# Shaping an antibody interface against a peptidase C39-like protein

The target is a peptidase C39-like domain-containing protein from Phyllobacteriaceae. The site spans loops, strands and part of a helix, mixing hydrophobic and charged side chains. The binder is an antibody Fv. All structures and binding outcomes here are computed predictions, with no laboratory measurement behind them.

Target sequence: MRLVKQLHRHLPDQGIYGDCARTVIACLLDLDPEDVPHAHRELAAGEQQEMHDAFLLDRGILRISIPVQIAEIEKALEWGAYYAKGMPYVLAGTSRTGVNHVVIAHGREIIWDPSLTDAGIIGPCDDGLYWFELLVRPL

Starting design: VH: EVQLVESGGGLVQPGGSLRLSCAASGFTFIYAFMHWVRQAPGKGLEWVASIKIITDETYYADSVKGRFTISADTSKNTAYLQMNSLRAEDTAVYYCARSWYVYGLEYWGQGTLVTVSS VL: DIQMTQSPSSLSASVGDRVTITCRASQSIYNFLAWYQQKPGKAPKLLIYSANRLRSGVPSRFSGSRSGTDFTLTISSLQPEDFATYYCQQDLSYPYTFGQGTKVEIK

Computed backbone of the complex, before any changes:
Amino acid sequence: MRLVKQLHRHLPDQGIYGDCARTVIACLLDLDPEDVPHAHRELAAGEQQEMHDAFLLDRGILRISIPVQIAEIEKALEWGAYYAKGMPYVLAGTSRTGVNHVVIAHGREIIWDPSLTDAGIIGPCDDGLYWFELLVRPL
Amino acid sequence: EVQLVESGGGLVQPGGSLRLSCAASGFTFIYAFMHWVRQAPGKGLEWVASIKIITDETYYADSVKGRFTISADTSKNTAYLQMNSLRAEDTAVYYCARSWYVYGLEYWGQGTLVTVSS
Amino acid sequence: DIQMTQSPSSLSASVGDRVTITCRASQSIYNFLAWYQQKPGKAPKLLIYSANRLRSGVPSRFSGSRSGTDFTLTISSLQPEDFATYYCQQDLSYPYTFGQGTKVEIK
Repeated sequence: MRLVKQLHRHLPDQGIYGDCARTVIACLLDLDPEDVPHAHRELAAGEQQEMHDAFLLDRGILRISIPVQIAEIEKALEWGAYYAKGMPYVLAGTSRTGVNHVVIAHGREIIWDPSLTDAGIIGPCDDGLYWFELLVRPL
Repeated sequence: EVQLVESGGGLVQPGGSLRLSCAASGFTFIYAFMHWVRQAPGKGLEWVASIKIITDETYYADSVKGRFTISADTSKNTAYLQMNSLRAEDTAVYYCARSWYVYGLEYWGQGTLVTVSS
Repeated sequence: DIQMTQSPSSLSASVGDRVTITCRASQSIYNFLAWYQQKPGKAPKLLIYSANRLRSGVPSRFSGSRSGTDFTLTISSLQPEDFATYYCQQDLSYPYTFGQGTKVEIK
């Protein structure tokens, strides 16, 4: 696993769209961030997920995404620790800058935050849910 | 239980050197950020240096840059502050502190006194 | 560098009083702010992280709030163990910076 930072902060008022989602994929797959697709525009609902799912599938990788209705991040991390079975996993929520963001966790620990400000996750995403994600290779 | 224990403080002449140690236990050391914060007698808190253990990235206050070096030894769960070219204004209690994630400086040691005087 | 301007520098209060301490950042720091309590001869203790999040084990009489670049620590009913010095601190960018401190004393 590579430990790389985002190339772009999320500053849409300046035409700059944050790339945390592609950056965690790059970390988990040992890729350069530039090799993972990223849109430099506002995307329709689900469009980013579809783009990344297609990229991953082309490499024989599936992304399991599970919405989790838990208020407290510590309990979301306990849930992730139990179900990830020792694999690193992606946790999505709202950051200290107020945007939806993703980090990499292992067990109950946040092990990498791709944000340039170490913004972290302080609560659920704007849909009221944490998202727990695994990248897996089918047997 | 999280514990941080500083050691290595003492009296030193200007221009001298000291190495502070911060022995850590009760958490997964490699995922932590470790910090040194100092407090001159009767004064406020001043951040000195930080290290992101997992990447070995280091950061320094301008007042100590080039003179102090923060480091960590993951085999001993210990952070260090090597202080060279010490000045009278470096006299302070030096605290090590641990942050993880967004929680700020969640755990602090009890501090070690450094006195720089002729 | 981001400056943190804390006020007042000291205040006197009685047990049971509502106490407010303010901290202003020289630029936007979003929610990258923590509050610490320090008693004489002791290490600081974290009270509030991410502007308004209460650390586990800290009494609920403590709360934090943000309005733009202005941050407030509130003690709703001051207790004898709350007489201490309080510091704000930003952790958006290095160098991390603290406010100058607010000493809360017995009236």

HC and LC mark the binder's heavy and light chains, and residues without either label belong to the target. Numbering runs sequentially along each chain. Each trial is compared with the working design, the best one so far.

## The heavy-chain loops and the surroundings of Arg96

Q: What does HC Lys52→Gln do in CDR-H2?

A: Predicted binding is about the same, so lysine stays. It forms a salt bridge with Asp118 but also lies near the positive Lys5, whereas neutral glutamine only grazes Trp112. Losing an attraction and a repulsion together may even out.

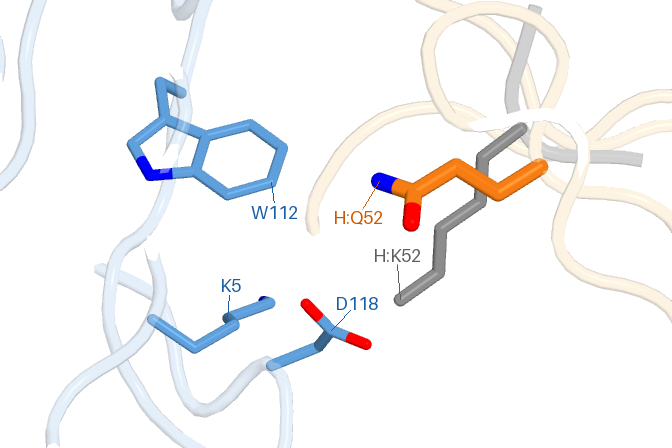
HC Lys52→Gln near Lys5, Trp112 and Asp118, with the old side chain gray, the new one orange and target residues blue. These views use one predicted model apiece and draw its polar contacts as dashes; the discussion ignores those that don't recur across predictions.

Q: How about HC Val102→Pro + LC Asn31→Ser, in CDR-H3 and CDR-L1?

A: The pair is expected to enhance affinity and enters the working design. Proline keeps valine's contacts with Arg96 and Ile122, drops Gly120 and adds a backbone hydrogen bond to Arg96. Serine preserves asparagine's packing and backbone bond with Arg96, while HC Tyr101 newly reaches Asp113 and Asp118. Proline may steady the loop, but neither replacement is tested alone.

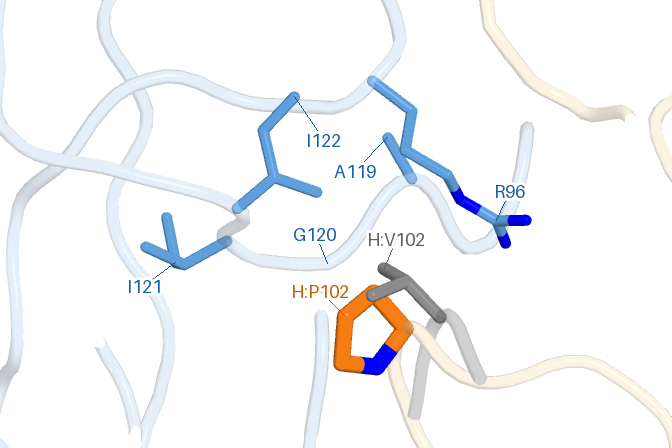
HC Val102→Pro beside Arg96, Gly120 and Ile122.

Q: What follows from LC Ser50→Asp + LC Asp91→Ile, in CDR-L2 and CDR-L3?

A: This trial is predicted to impair binding severely and is set aside. Both original residues meet Arg96, serine by packing and aspartate through a salt bridge. Isoleucine cannot pair with that charge, a plausible cost, but the variant cannot be placed reliably on the target, so its contacts are unknown.

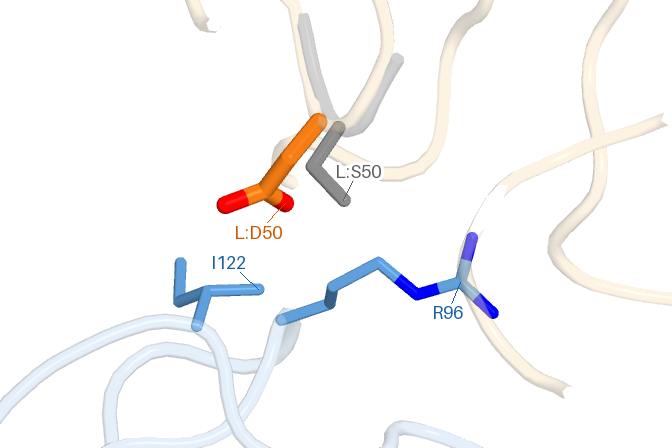
LC Ser50→Asp laid onto the earlier design's pose, near Arg96 and Ile122.

Q: And LC Ser50→Gln by itself?

A: It is expected to reduce affinity sharply, so serine remains. Serine rests against Arg96, whereas glutamine leaves the binding geometry uncertain. The position may have room only for a small side chain.

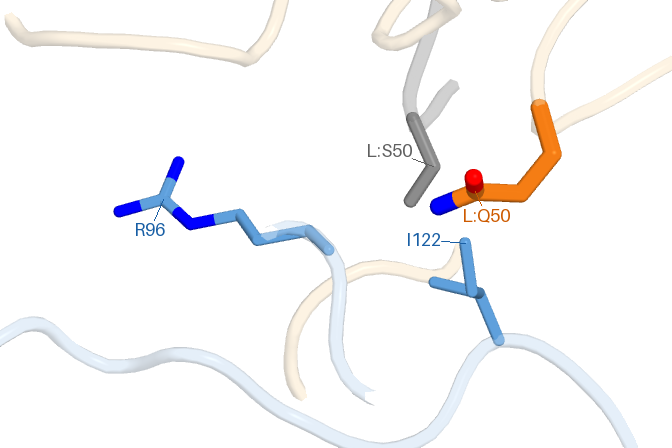
LC Ser50→Gln with Arg96 and Ile122.

## Along the strands and across to the helix

Q: Does HC Thr55→Val in CDR-H2 make a difference?

A: Expected affinity hardly moves, and threonine is kept. Valine, similar in shape but nonpolar, retains Trp112 and adds Leu3. Elsewhere LC Ser31 loses its contacts with Arg96, perhaps offsetting that addition.

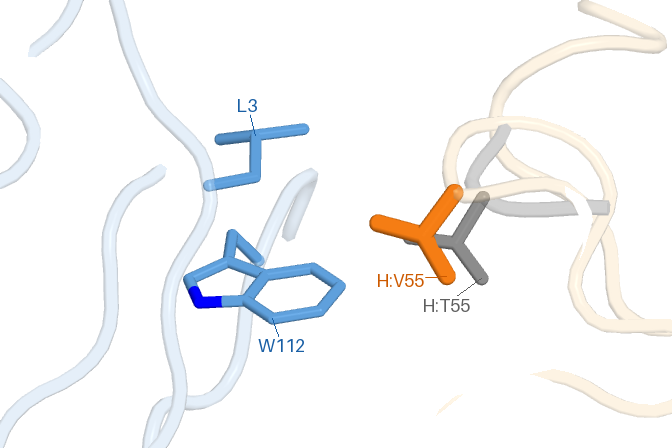
HC Thr55→Val next to Leu3 and Trp112.

Q: What happens with HC Trp100→Arg in CDR-H3?

A: The replacement is predicted to improve binding and is carried forward. Tryptophan lies against Glu109 and Ile110 and hydrogen-bonds to the Ile110 backbone. Arginine trades these for a salt bridge with Glu109, which loses its hydrogen bond to HC Thr28. A flexible, positive side chain seems to suit this acidic spot.

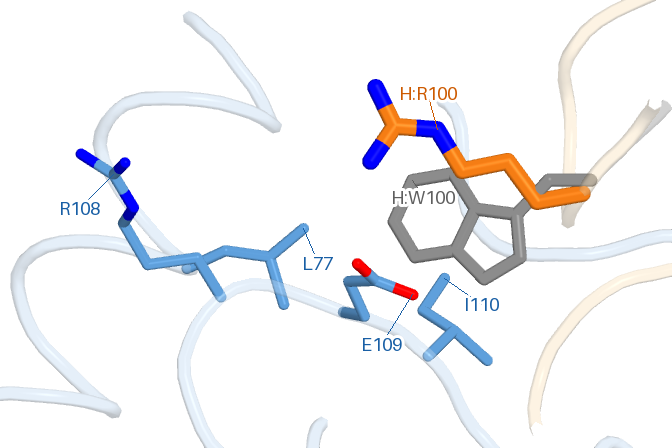
HC Trp100→Arg among Leu77, Arg108, Glu109 and Ile110.

Q: What of HC Tyr31→Trp + HC Ile54→Phe + LC Tyr30→Trp + LC Phe32→Pro, across CDR-H1, CDR-H2 and CDR-L1?

A: Together they are expected to reduce affinity greatly, and none is kept. In the working design, HC Tyr31 meets His106 and Ile111, HC Ile54 meets Leu3 and Trp112, and LC Tyr30 meets Arg9 and Thr97. LC Phe32 covers Arg96, Thr97, Thr117 and Ala119. No dependable complex emerges for the variant. Larger rings may crowd the interface, or proline may strip away needed aromatic surface.

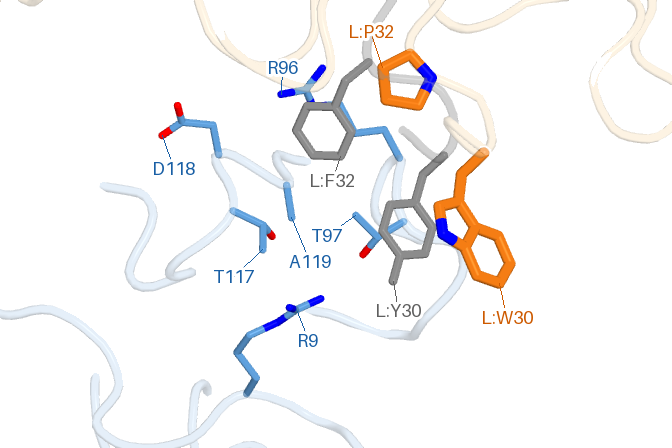
LC Phe32→Pro + LC Tyr30→Trp near Arg9, Arg96, Thr97 and Thr117.

Q: Where does HC Tyr101→Ile + HC Tyr103→Phe + LC Ser31→Ala + LC Leu92→Tyr lead, in CDR-H3, CDR-L1 and CDR-L3?

A: This set is predicted to improve binding and joins the working design. Lacking the hydroxyl, HC Phe103 exchanges a hydrogen bond to Glu74 for packing along Ile73, Glu74 and Leu77, a partly hydrophobic helix face. HC Ile101 keeps Ile110 and Asp118 but gives up Trp112 and Asp113.

LC Ala31 nestles against Arg96 and retains the backbone bond, which needs no polar side chain. LC Tyr92 touches Thr117, as leucine does. Meanwhile HC Arg100 swaps its salt bridge for a hydrogen bond to the Arg108 backbone, and LC Tyr30 loses its bond to Arg9. The helix packing could explain the gain, but it is not isolated.

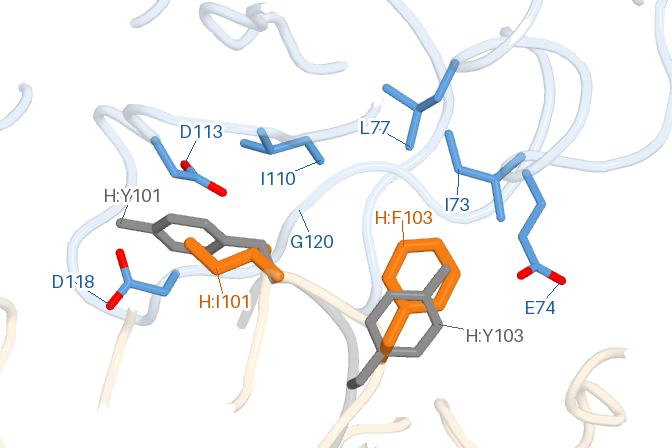
HC Tyr101→Ile + HC Tyr103→Phe with Ile73, Glu74, Leu77, Ile110 and Asp118.

Q: How does HC Arg100→Lys + LC Phe32→Val + LC Ser50→Asp + LC Ser56→Leu fare, in CDR-H3, CDR-L1 and CDR-L2?

A: A large loss of affinity is expected, so the working design stands. The variant's placement is too uncertain to give contacts. Lysine may miss arginine's bond to Arg108, and valine offers the target loops less surface than phenylalanine. LC Ser56 only brushes Glu74, but LC Ser50, beside Arg96, is again enlarged and is a reasonable suspect.

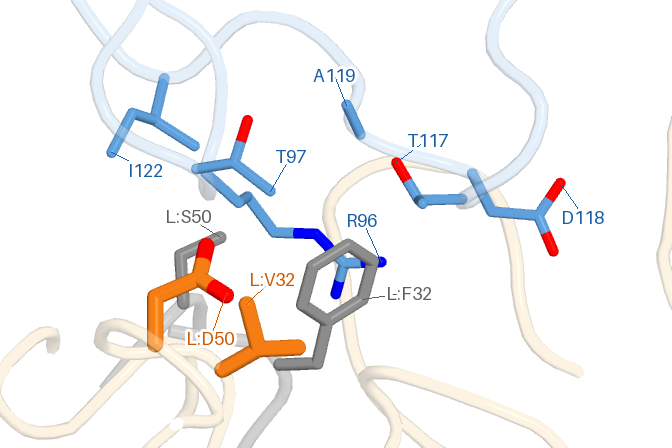
LC Phe32→Val + LC Ser50→Asp around Arg96, Thr97, Thr117 and Ile122.

## CDR-H1 and CDR-H2

Q: What does HC Tyr31→Asn change?

A: Predicted binding stays level, and tyrosine remains. Asparagine keeps Ile111 but loses both the hydrogen bond and the packing with His106, suggesting that those contribute little.

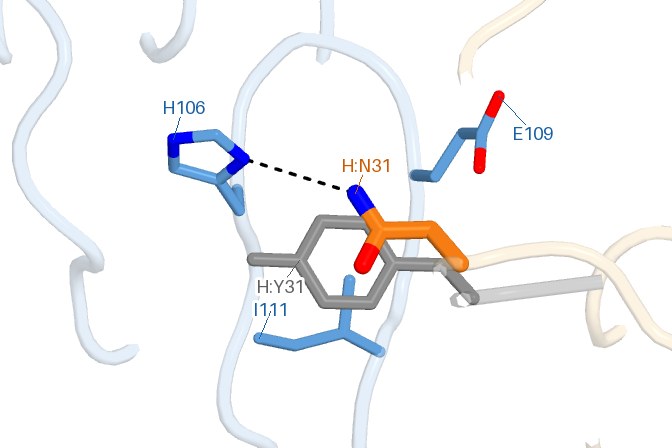
HC Tyr31→Asn beside His106, Glu109 and Ile111.

Q: And next door, HC Ala32→Ser?

A: This is expected to enhance affinity, and serine is adopted. Neither residue touches the target consistently, and HC Thr55 loses a contact with Leu3. The contacts do not explain the gain.

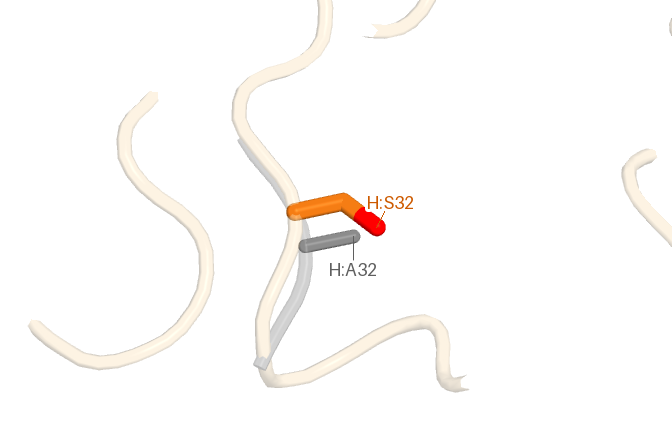
HC Ala32→Ser, with no target residue close enough to draw.

Q: What comes of HC Lys52→Gly?

A: Glycine is predicted to impair binding and is dropped. The Asp118 salt bridge, the Lys5 repulsion and the packing against Trp112 all disappear, and HC Ile54 loses Trp112 too. Since glutamine is tolerated earlier without the bridge, lost packing or a looser loop is a likelier cause than lost charge alone.

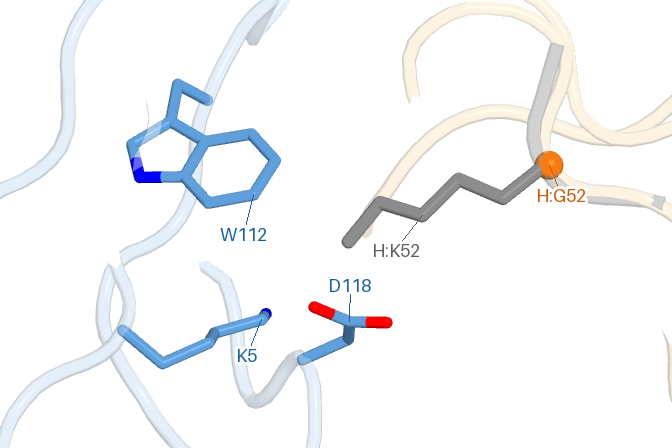
HC Lys52→Gly near Lys5, Trp112 and Asp118.

## Around the light chain

Q: How does LC Ser56→Glu in CDR-L2 play out?

A: Expected affinity is essentially unchanged, and serine stays. In place of a glancing contact with Glu74, glutamate puts negative charge near Glu74 and Glu78. Perhaps solvent softens the repulsion at this edge.

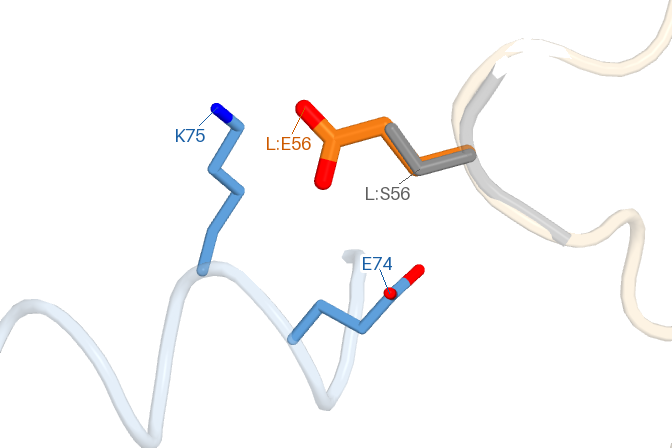
LC Ser56→Glu with Glu74 and Lys75.

Q: What about LC Tyr49→Glu, in the framework?

A: Binding is predicted to be similar, so tyrosine is retained. Its packing against Ile73 gives way to a like charge near Glu74. HC Arg100, HC Pro102 and HC Phe103 lose contacts with Arg108, Ile122 and Ile73, respectively. In possible compensation, LC Arg53 forms a salt bridge with Glu74, HC Thr55 reaches Leu3 and HC Ile101 reaches Asp113.

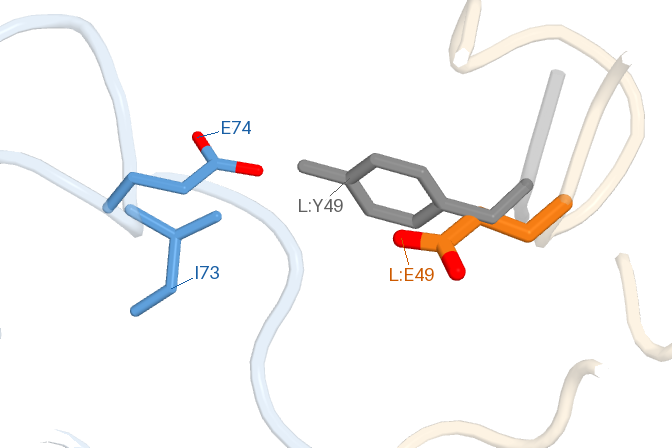
LC Tyr49→Glu beside Ile73 and Glu74.

Q: What if LC Tyr92→Leu restores the starting residue?

A: There is little predicted effect, and the working design keeps tyrosine. Either side chain rests on Thr117, and with leucine HC Thr55 also touches Leu3. Tyrosine is therefore probably not the source of the earlier combined gain.

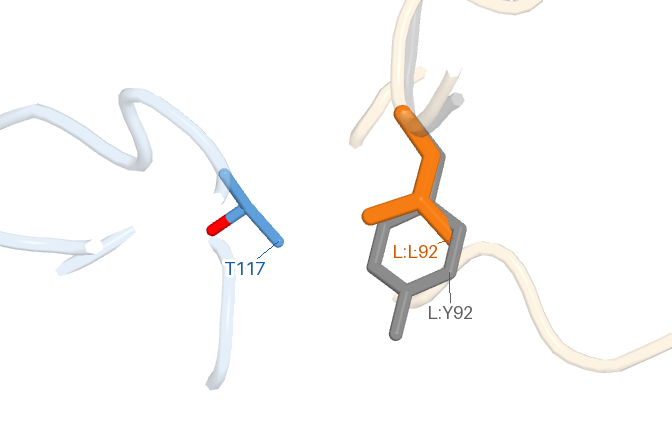
LC Tyr92→Leu against Thr117.

Q: What results from HC Tyr31→Arg + LC Tyr49→Arg + LC Ser50→Arg + LC Tyr92→His?

A: The combination is predicted to impair binding greatly and is not kept. In order, the original residues contact His106 and Ile111; Ile73; Arg96 and Ile122; and Thr117. The variant has no trustworthy bound arrangement. LC Arg50 would bring bulk and positive charge beside Arg96, though any of the replacements could contribute.

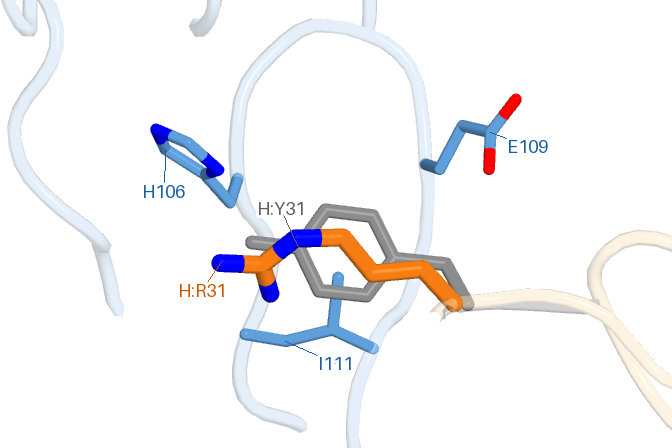
HC Tyr31→Arg laid onto the earlier design's pose, near His106, Glu109 and Ile111.

## The whole interface

The best design carries HC Ala32→Ser + HC Trp100→Arg + HC Tyr101→Ile + HC Val102→Pro + HC Tyr103→Phe + LC Asn31→Ala + LC Leu92→Tyr. It is predicted to bind far better than the start, with a confidently modelled interface.

Final design: VH: EVQLVESGGGLVQPGGSLRLSCAASGFTFIYSFMHWVRQAPGKGLEWVASIKIITDETYYADSVKGRFTISADTSKNTAYLQMNSLRAEDTAVYYCARSRIPFGLEYWGQGTLVTVSS VL: DIQMTQSPSSLSASVGDRVTITCRASQSIYAFLAWYQQKPGKAPKLLIYSANRLRSGVPSRFSGSRSGTDFTLTISSLQPEDFATYYCQQDYSYPYTFGQGTKVEIK

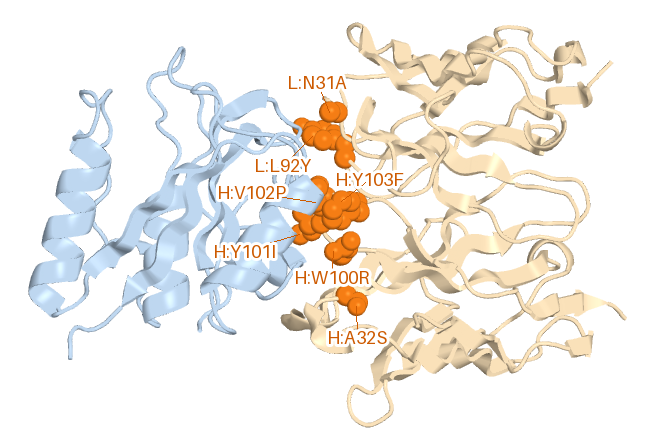
The final complex, with the target pale blue, the binder pale orange and side chains that differ from the start as orange spheres.

The predictions favor a binder that surrounds Arg96 with an acid at LC Asp91, an aromatic ring at LC Phe32, a small side chain at LC Ser50 and a backbone hydrogen bond from LC Ala31. In CDR-H3, they favor a positive hydrogen-bond donor, HC Arg100, near Arg108 and Glu109, while HC Arg98 pairs with Glu109. Nonpolar residues follow, though these are tested only in combinations: HC Ile101 on Ile110, HC Pro102 on Arg96 and Ile122, and HC Phe103 on the helix. HC Ser32 is favored without a steady contact.

HC Tyr31, HC Thr55, LC Tyr49, LC Ser56 and LC Tyr92 each tolerate the one replacement tried alone. The predictions argue against enlarging LC Ser50, against combinations that remove LC Phe32 or LC Asp91, and against trimming HC Lys52 to glycine, where a side chain long enough to reach Trp112 appears preferable.